The target is an alpha-ribazole phosphatase family protein from a Bacteroidales bacterium.

Target sequence: MDEFLCLVRHTRTAMSEGICYGQTDTDVADTFCSEYPAVVSQLEGMEFDLVYSSPLKRCLRLAELFSNNVLPDSRLLEVNFGHWEGVRWDDIFGSPDGKKWFSDYISMRCPGGESFIDLQQRAWSFLQDISGKGKRILAVTHAGLMRAMLVRLGLEEADTVFGKKIPFGGVVMLEKTPGGYICQTKLEPR

Starting minibinder sequence: MRRPTAAEIEAGHELYQRTMRALENGGSAAELRRLREEVASKGHHPYSSDDEIEALERRLEELA

The two are predicted to dock like this:
């Protein structure tokens, strides 16, 4: 039986430009009401059996447009940047620890935080738990988690997935078949 | 994306700084488009480059 998993990246955030945030609970930008209609339009005509969301405000705001019974799940959180949460990217990029991390961000954890491999592991745990729970499932999440899920499923490569665009409010449609997952969305180069 | 050299990491940091200054100081459409292409091709800052490209594209739309 074919199942559909629709992934949606939250809309723009209220965070100041240049600040590193992952699990910092910043809310949606004041432009949210002008942004969410495009997401609703992309999902027009779909009914979802279950709606999951990252527990962060920016994801919950969007998810609540699609269900009165949103299911928060911490496995859908963005990467935990650890000690870098709230720090300017310019300071991270200029630091020895930042430069070291940029040389191998797939395998290396942020200080006190997560690696891209850690994201893949919790994305897989989520996928395993939702298997068979419904025919159409919506998950509102973050770009890093979406990339990690696509790589874990063999639908993208870690070496190239960050060269693909996942815009704010972007939708990725996955179909679960007996042969595995198929990505129905063509990701554009960034 | 292959693992960047130390020189490429330094160049990426310099590109980030040029991008942020252009966004703050009101760079021309031509400058912003060049920066957008540079960030897309040379950016090895996996999480921050999305936001940089989004900001550049938004500014270019405002200038159109």
């Amino acid at each position: 039986m074919d199942e559909f998993l629709c992934l949606v990246r939250h809309t723009r955030t209220a965070m100041s430009e240049g600040i590193c945030y992952g699990q910092t609970d910043t809310d949606v930008a004041d432009t949210f009401c002008s942004e969410y209609p495009a997401v609703v339009s992309q999902l027009e005509g779909m009914e979802f059996d279950l709606v999951y969301s990252s527990p962060l405000k920016r994801c919950l705001r969007l998810a609540e447009l699609f269900s009165n019974n949103v299911l928060p799940d911490s496995r859908l959180l963005e990467v935990n940047f650890g000690h870098w949460e709230g720090v300017r990217w310019d300071d991270i990029f200029g630091s020895p620890d930042g430069k070291k991390w940029f040389s191998d961000y797939i395998s290396m954890r942020c200080p006190g935080g997560e690696s891209f491999i850690d994201l893949q592991q919790r994305a897989w745990s989520f996928l395993q738990d939702i298997s068979g729970k419904g025919k159409r499932i919506l998950a509102v999440t973050h770009a890093g988690l979406m990339r990690a899920m696509l790589v874990r499923l063999g639908l993208e490569e870690a070496d190239t997935v960050f060269g693909k665009k996942i815009p704010f409010g972007g939708v990725v449609m996955l179909e679960k078949t007996p042969g595995g997952y198929i990505c129905q969305t063509k990701l554009e180069p960034r | 994306m292959r693992r960047p050299t130390a020189a490429e990491i330094e160049a990426g940091h310099e590109l980030y700084q040029r991008t942020m200054r252009a966004l703050e100081n009101g760079g021309s459409a031509a400058e912003l488009r060049r920066l957008r292409e540079e960030v897309a091709s040379k950016g090895h800052h996996p999480y921050s480059s999305d936001d940089e490209i989004e900001a550049l594209e938004r500014r270019l739309e405002e200038l159109a």

Every structure and binding outcome described here is computed rather than measured.

## Variant 1: Q17Y/H44Y/D51M/E52R

In the starting binder, Q17 hydrogen-bonds to target D90 and D51 forms a salt bridge with target R9, while H44 and E52 only graze target F102 and F93, respectively. With the four mutations, predicted affinity decreases.

M51 rests against target G18 and W89, and binder E54 takes over the salt bridge. Y17 hardly reaches target D90, and binder H13 also loses its hydrogen bonds to that residue. This polar loss is a plausible cause, though no mutation is tested alone. The starting design remains the current lead.

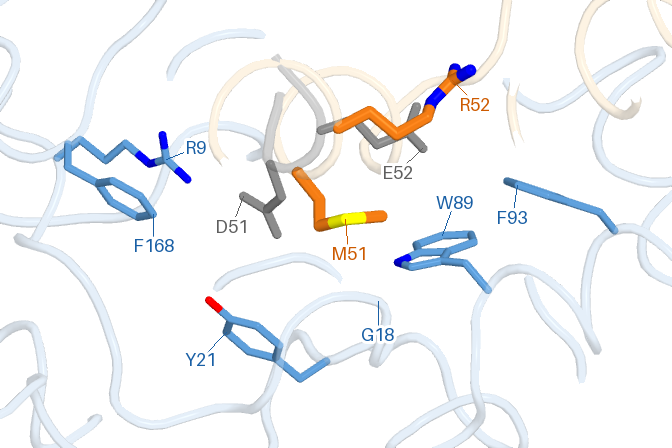
D51M/E52R near target R9, G18, W89 and F93, with old side chains in gray, new ones in orange and target residues in blue. Throughout, dashed lines are the polar contacts of just the one model drawn; the text follows the consensus of the predictions, so the two can differ.

## Variant 2: P4V/H13Y

Binder P4 lies against target S103. H13, in helix 1, touches target F93 and hydrogen-bonds to both the side chain and backbone of target D90. The modelled interaction gets weaker.

Y13 contacts target F93 and G94 but makes neither hydrogen bond, and V4 only skims the surface. Tyrosine probably cannot put a polar group where the histidine ring does.

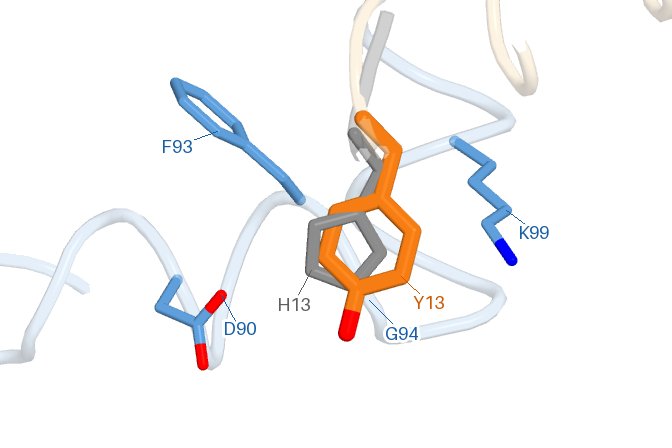
H13Y beside target D90, F93, G94 and K99.

## Variant 3: D50L/I53A

Both positions are in binder helix 3, where D50 pairs with target R147 and I53 leans on target R190. The predicted effect is negative.

L50 now touches target E17, and the short A53 scarcely reaches R190, which also loses its contacts with binder R36 and A40. Removing an acid and a packing group near two target arginines likely costs more than the new contacts elsewhere return.

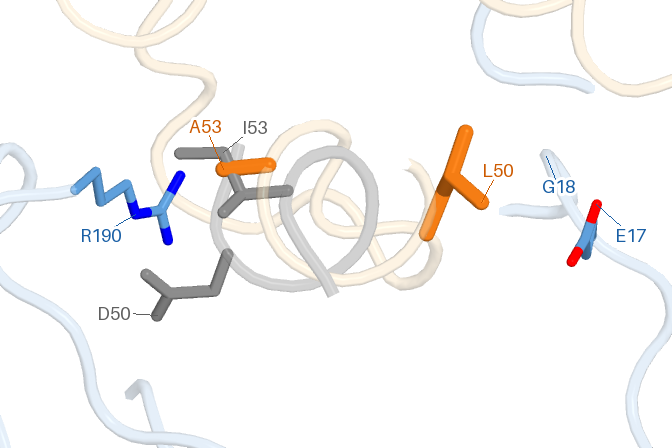
D50L/I53A with target E17, G18 and R190, the old binder overlaid on the new pose.

## Variant 4: R36E/Y47W

R36, in binder helix 2, hydrogen-bonds to the backbone of target R190, though it sits near the like-charged target K165. Binder Y47 occupies a hydrophobic pocket formed by target V79, F81, W89, W101, G144 and F162. Predicted affinity is lower than for the current lead.

W47 still fits the pocket, trading target W89 for F116. E36 makes no lasting contact, and binder G43 also loses its hydrogen bond to target R190. The looser hold on R190 may therefore matter more than the larger ring.

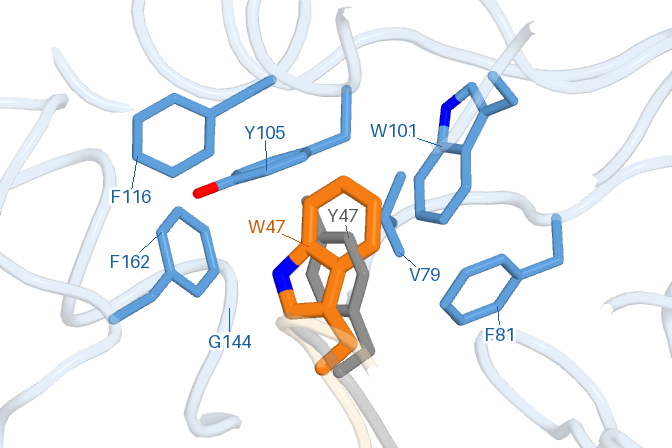
Y47W among target V79, F81, W101, F116 and F162.

## Variant 5: E10K/Y16F/G43L/E57K

Binder E10 and E57 form salt bridges with target K99 and K165. Y16 covers target W89, D90 and F93, and the G43 backbone bonds to target R190. This set is predicted to be severely damaging.

No reliable bound arrangement emerges, so there are no new contacts to read. Placing lysines opposite two target lysines is an obvious suspect, but the other mutations could contribute.

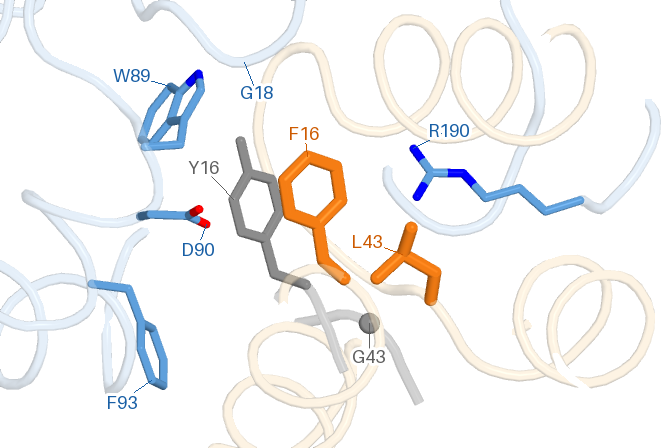
Y16F/G43L with target W89, D90, F93 and R190.

## Variant 6: Y16R/A40E

Binder Y16 lays its ring against target W89, D90 and F93, while A40, in helix 2, touches target R190. Predicted affinity decreases.

R16 keeps the aromatic neighbours and adds a salt bridge to target D90, and E40 stays against R190. However, binder H13 loses its hydrogen bonds to D90. The new charge pair may be displacing an existing interaction instead of adding to it.

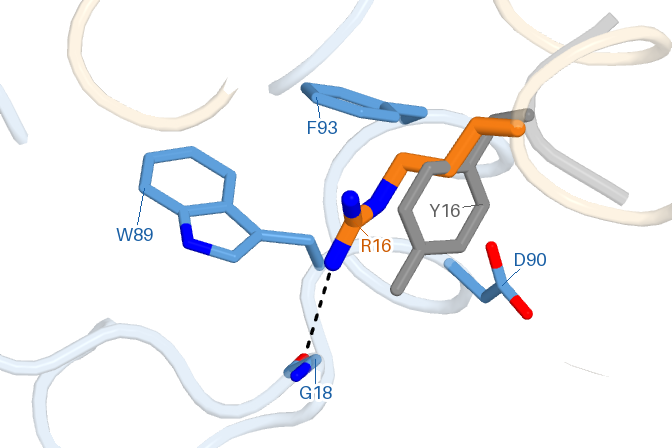
Y16R beside target G18, W89, D90 and F93.

## Variant 7: P4H/Y16R

The same replacement of binder Y16 comes with a mutation at P4, which normally touches target S103. Again the modelled interaction gets weaker.

H4 moves onto target F102. R16 forms no salt bridge this time, and binder H13 and Q17 both stop hydrogen-bonding to target D90. Both arginine variants disturb this site, which suggests that the long, charged side chain suits it poorly.

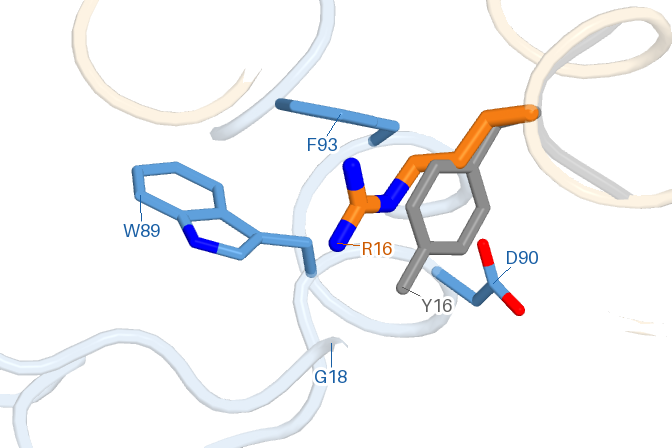
Y16R with target W89, D90 and F93.

## Variant 8: Y47V/E54R

In binder helix 3, Y47 fills the target's aromatic pocket and E54 lies against target F168. Predicted affinity is far lower, and the binder cannot be placed with confidence.

Valine is probably too short to fill the pocket. R54 could also be repelled by target R9, which pairs with E54 in some earlier variants.

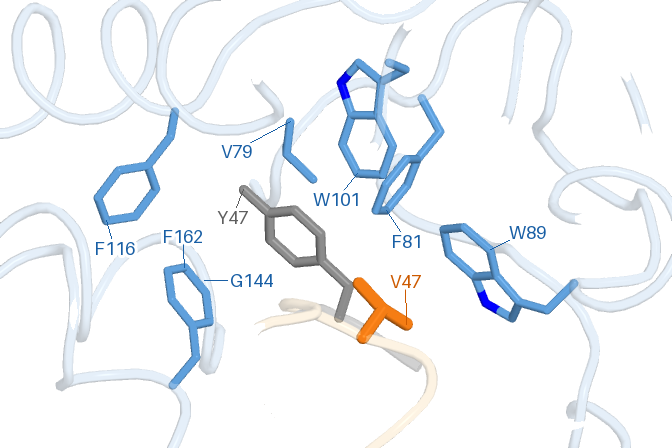
Y47V among target V79, F81, W89, W101 and F162.

## Variant 9: R3V/H45L/A55P/E57W

Binder R3 and A55 only brush target S103 and E17. H45, in the loop before helix 3, contacts target F93 and F102, and E57 pairs with target K165. The predicted effect is strongly negative.

The modelled complex is too uncertain to inspect. Proline may disrupt helix 3, since it cannot donate a backbone hydrogen bond, and tryptophan cannot replace the E57 salt bridge.

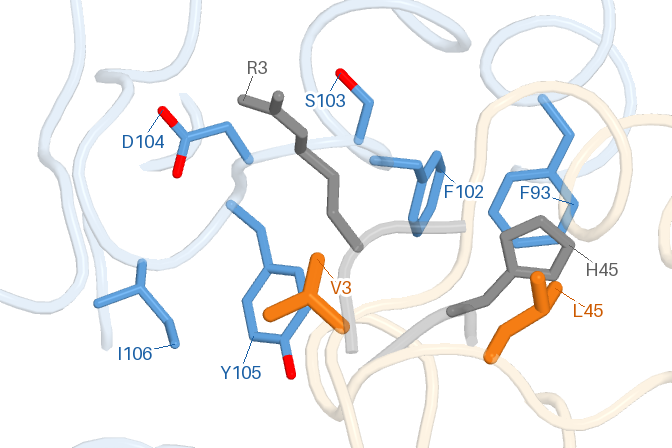
R3V/H45L near target F93, F102, S103 and Y105.

## Variant 10: E10W/Q17N/H45F/S49E

Binder E10 pairs with target K99, Q17 bonds to target D90, H45 sits on target F93 and F102, and S49 grazes target R190. The modelled interaction gets much weaker.

The binder shifts position. W10 touches target F93 and K99 without a charge pair, N17 meets D90 without a hydrogen bond, F45 contacts target W89 and F102, and E49 finds no stable partner. The extra aromatic surface apparently does not make up for the lost polar bonds.

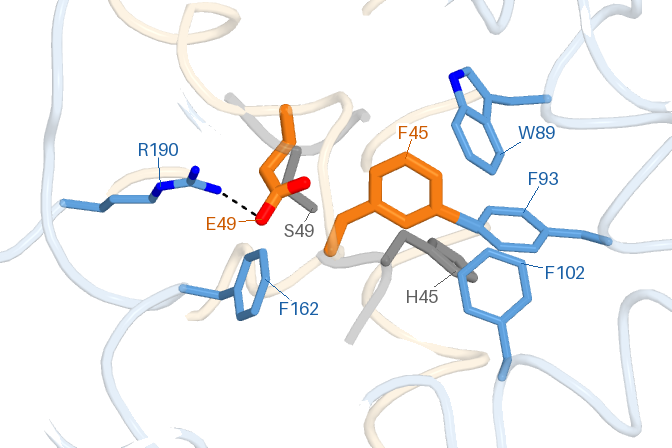
H45F/S49E with target W89, F93, F102 and R190.

## Variant 11: R3Q/Y47D

Binder R3 makes only glancing contact with target S103, whereas Y47 is surrounded by the hydrophobic pocket. The pair is predicted to be damaging.

Q3 remains peripheral. D47 keeps only target F81 of its pocket contacts and lies near the like-charged target E78, while binder D51 loses its bridge to target R9. A small acid in a greasy pocket beside another acid is the likely problem.

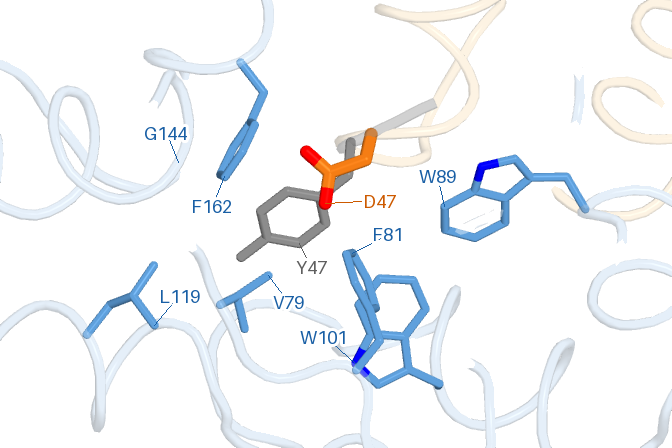
Y47D among target V79, F81, W89, W101 and F162.

## Variant 12: H45Q/P46S

These neighbours sit in the binder loop before helix 3. H45 contacts target F93 and F102, and P46 touches target W101, F102, Y105 and F162. Predicted affinity increases greatly, and this variant becomes the current lead.

Q45 lies against target F162 and G163, hydrogen-bonds to target R190 and makes a backbone hydrogen bond to target Y105. S46 retains F102 and Y105, while binder S48 picks up target F93 and F102. Some contacts go, including those from binder G43 and I53 to R190. Removing proline may let the loop settle where glutamine can make these bonds, but the two contributions cannot be separated.

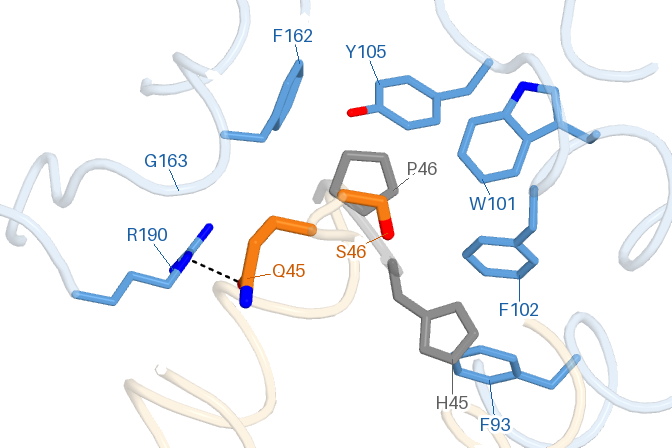
H45Q/P46S with target F102, Y105, F162, G163 and R190.

## Variant 13: Y16M/Q45K

In the current lead, Y16 covers target W89, D90 and F93, and Q45 bonds to target Y105 and R190. Predicted affinity decreases sharply.

M16 keeps the same neighbours, although binder Q17 loses its bond to target D90. K45 retains the backbone bond and packing but not the bond to R190. Swapping a neutral hydrogen-bond acceptor for a positive charge near that arginine is probably unfavorable, and losing the ring at position 16 may add to the cost.

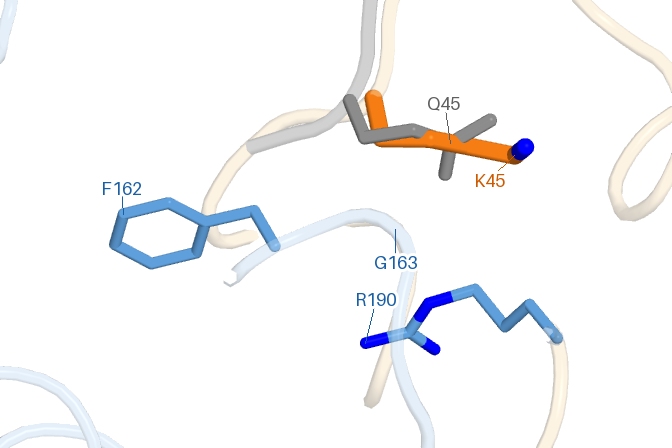
Q45K beside target F162, G163 and R190.

## Variant 14: Y16H/G43V/Y47W/S48A

Binder Y16 rests on target W89, D90 and F93, G43 now has no consistent partner, Y47 fills the pocket, and S48 touches target W89, F93 and F102. The combination is predicted to be advantageous, and all four mutations join the current lead.

H16 preserves the tyrosine's contacts, V43 reaches target F162 and G163, and A48 sits on W89 and F93. W47 gives up target W89 but adds F116 and G144. Fuller hydrophobic packing is a reasonable explanation. Y47W also appears in the weaker variant 4, so its value may depend on the surrounding loop, or the gain may come from its companions.

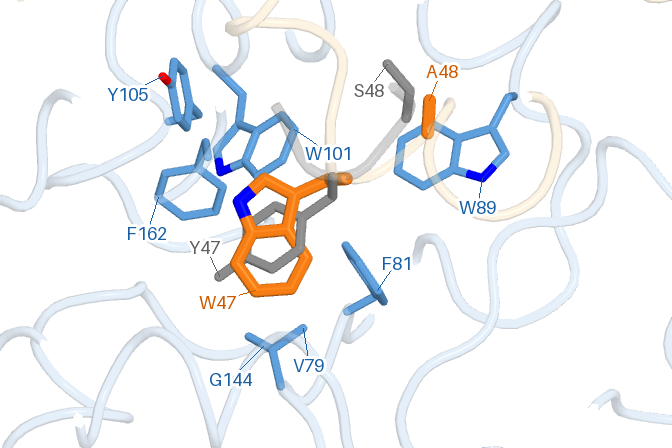
Y47W/S48A among target V79, F81, W89, W101, Y105 and F162.

## Variant 15: H16E/A48V

Binder H16 and A48 both touch target W89 and F93, and H16 also meets target D90. Predicted affinity is much lower, with no trustworthy placement of the binder.

E16 would put a negative charge beside D90, and the branched V48 may crowd the target's aromatic rings. Either could account for the result.

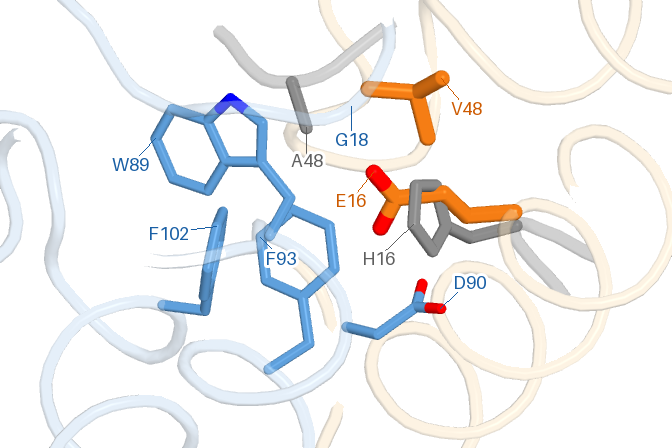
H16E/A48V near target W89, D90, F93 and F102.

## Variant 16: R3E/V39R/V43L/E54I

In the current lead, R3 forms a salt bridge with target D104, the V39 backbone bonds to target R190, and V43 contacts target F162 and G163. E54 lies along target P167 and F168, hydrogen-bonding to the latter's backbone. The predicted effect is heavily negative.

The complex is not modelled reliably. On chemical grounds, E3 could repel D104, R39 could repel R190, and I54 has no side-chain group for hydrogen bonding.

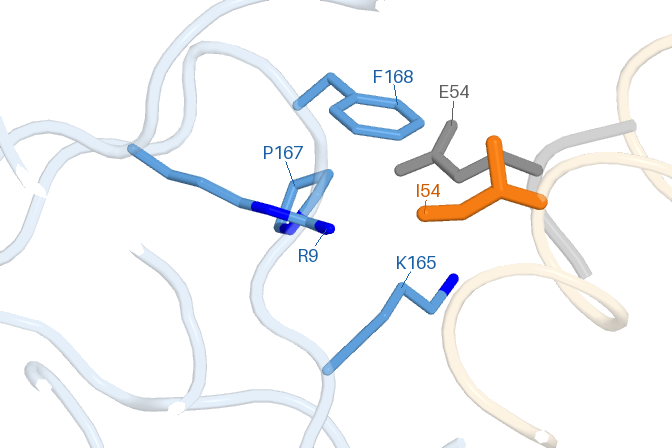
E54I with target R9, K165, P167 and F168.

## Variant 17: R3W/A48L

Binder R3 pairs with target D104, and A48 is tucked against target W89 and F93. The modelled interaction gets far weaker, and no dependable binding mode is found.

Tryptophan cannot keep the salt bridge, and leucine may be too bulky at position 48. These ideas agree with variants 16 and 15, respectively, though neither position is ever changed alone.

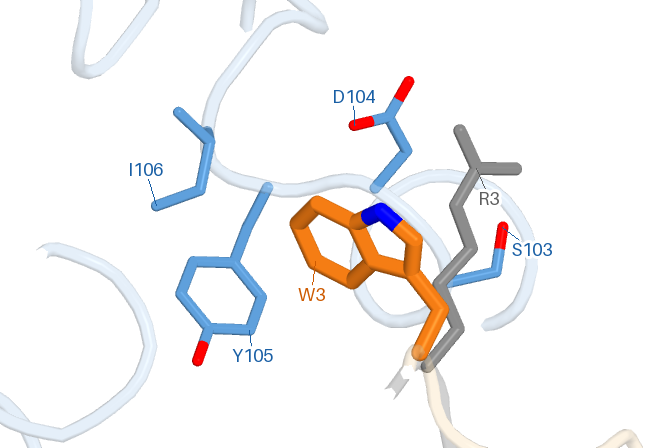
R3W beside target S103, D104, Y105 and I106.

## Variant 18: H44V/D51H

Binder H44 touches target Y105 from the loop, while D51 forms a salt bridge with target R9 and a hydrogen bond with target Y21. Predicted affinity increases, and both mutations are kept.

V44 contacts target F102. H51 rests against target Y21 and W89 and hydrogen-bonds to W89, and binder S46 gains a backbone hydrogen bond to target R190. Histidine may suit this spot because it offers both ring packing and a polar bond, unlike the methionine in variant 1. Target R9 still has a partner in binder E54.

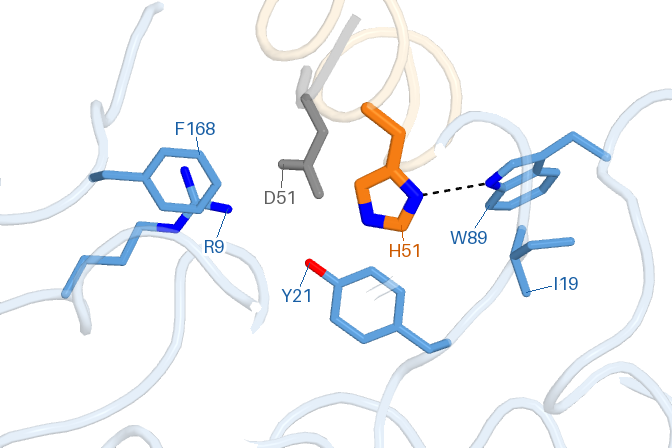
D51H with target R9, I19, Y21, W89 and F168.

## What the predictions favor

The best design overall is variant 18, which carries Y16H/G43V/H44V/H45Q/P46S/Y47W/S48A/D51H and has far higher predicted affinity than the start.

Final sequence: MRRPTAAEIEAGHELHQRTMRALENGGSAAELRRLREEVASKVVQSWASDHEIEALERRLEELA

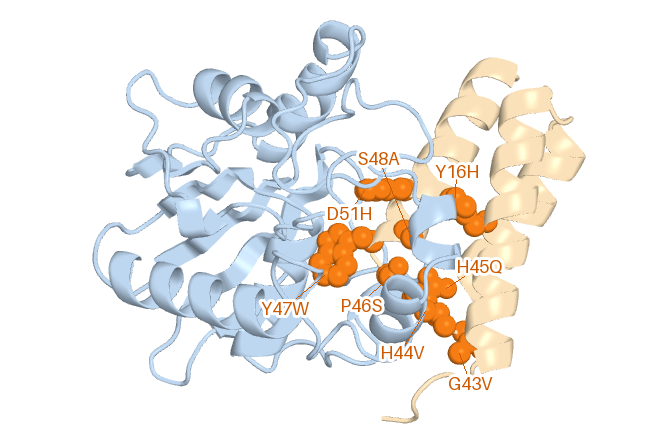
The final complex, with the target in pale blue, the binder in pale orange and side chains that differ from the start as orange spheres.

Because mutations always come in groups, the preferences at single positions are inferences. The predictions favor a large aromatic at binder position 47, in the pocket lined by target V79, F81, W101 and F162. In the final design, W47 also hydrogen-bonds to target E78. Around it, they favor a neutral hydrogen-bonding residue at 45, serine at 46, a small side chain at 48 and a polar ring at 51. Valines at 43 and 44 are compatible with this arrangement.

On binder helix 1, the favored pattern is H13 and Q17 hydrogen-bonding to target D90, with a ring at 16 against target W89 and F93. Complementary charges complete the interface: binder R3 with target D104, D50 with target R147 and R190, E54 with target R9, and E57 with target K165.

The predictions argue against small or acidic residues at binder position 47, extra bulk at 48, arginine or glutamate at 16, lysine at 45, proline within helix 3, and reversed charges at the salt bridges.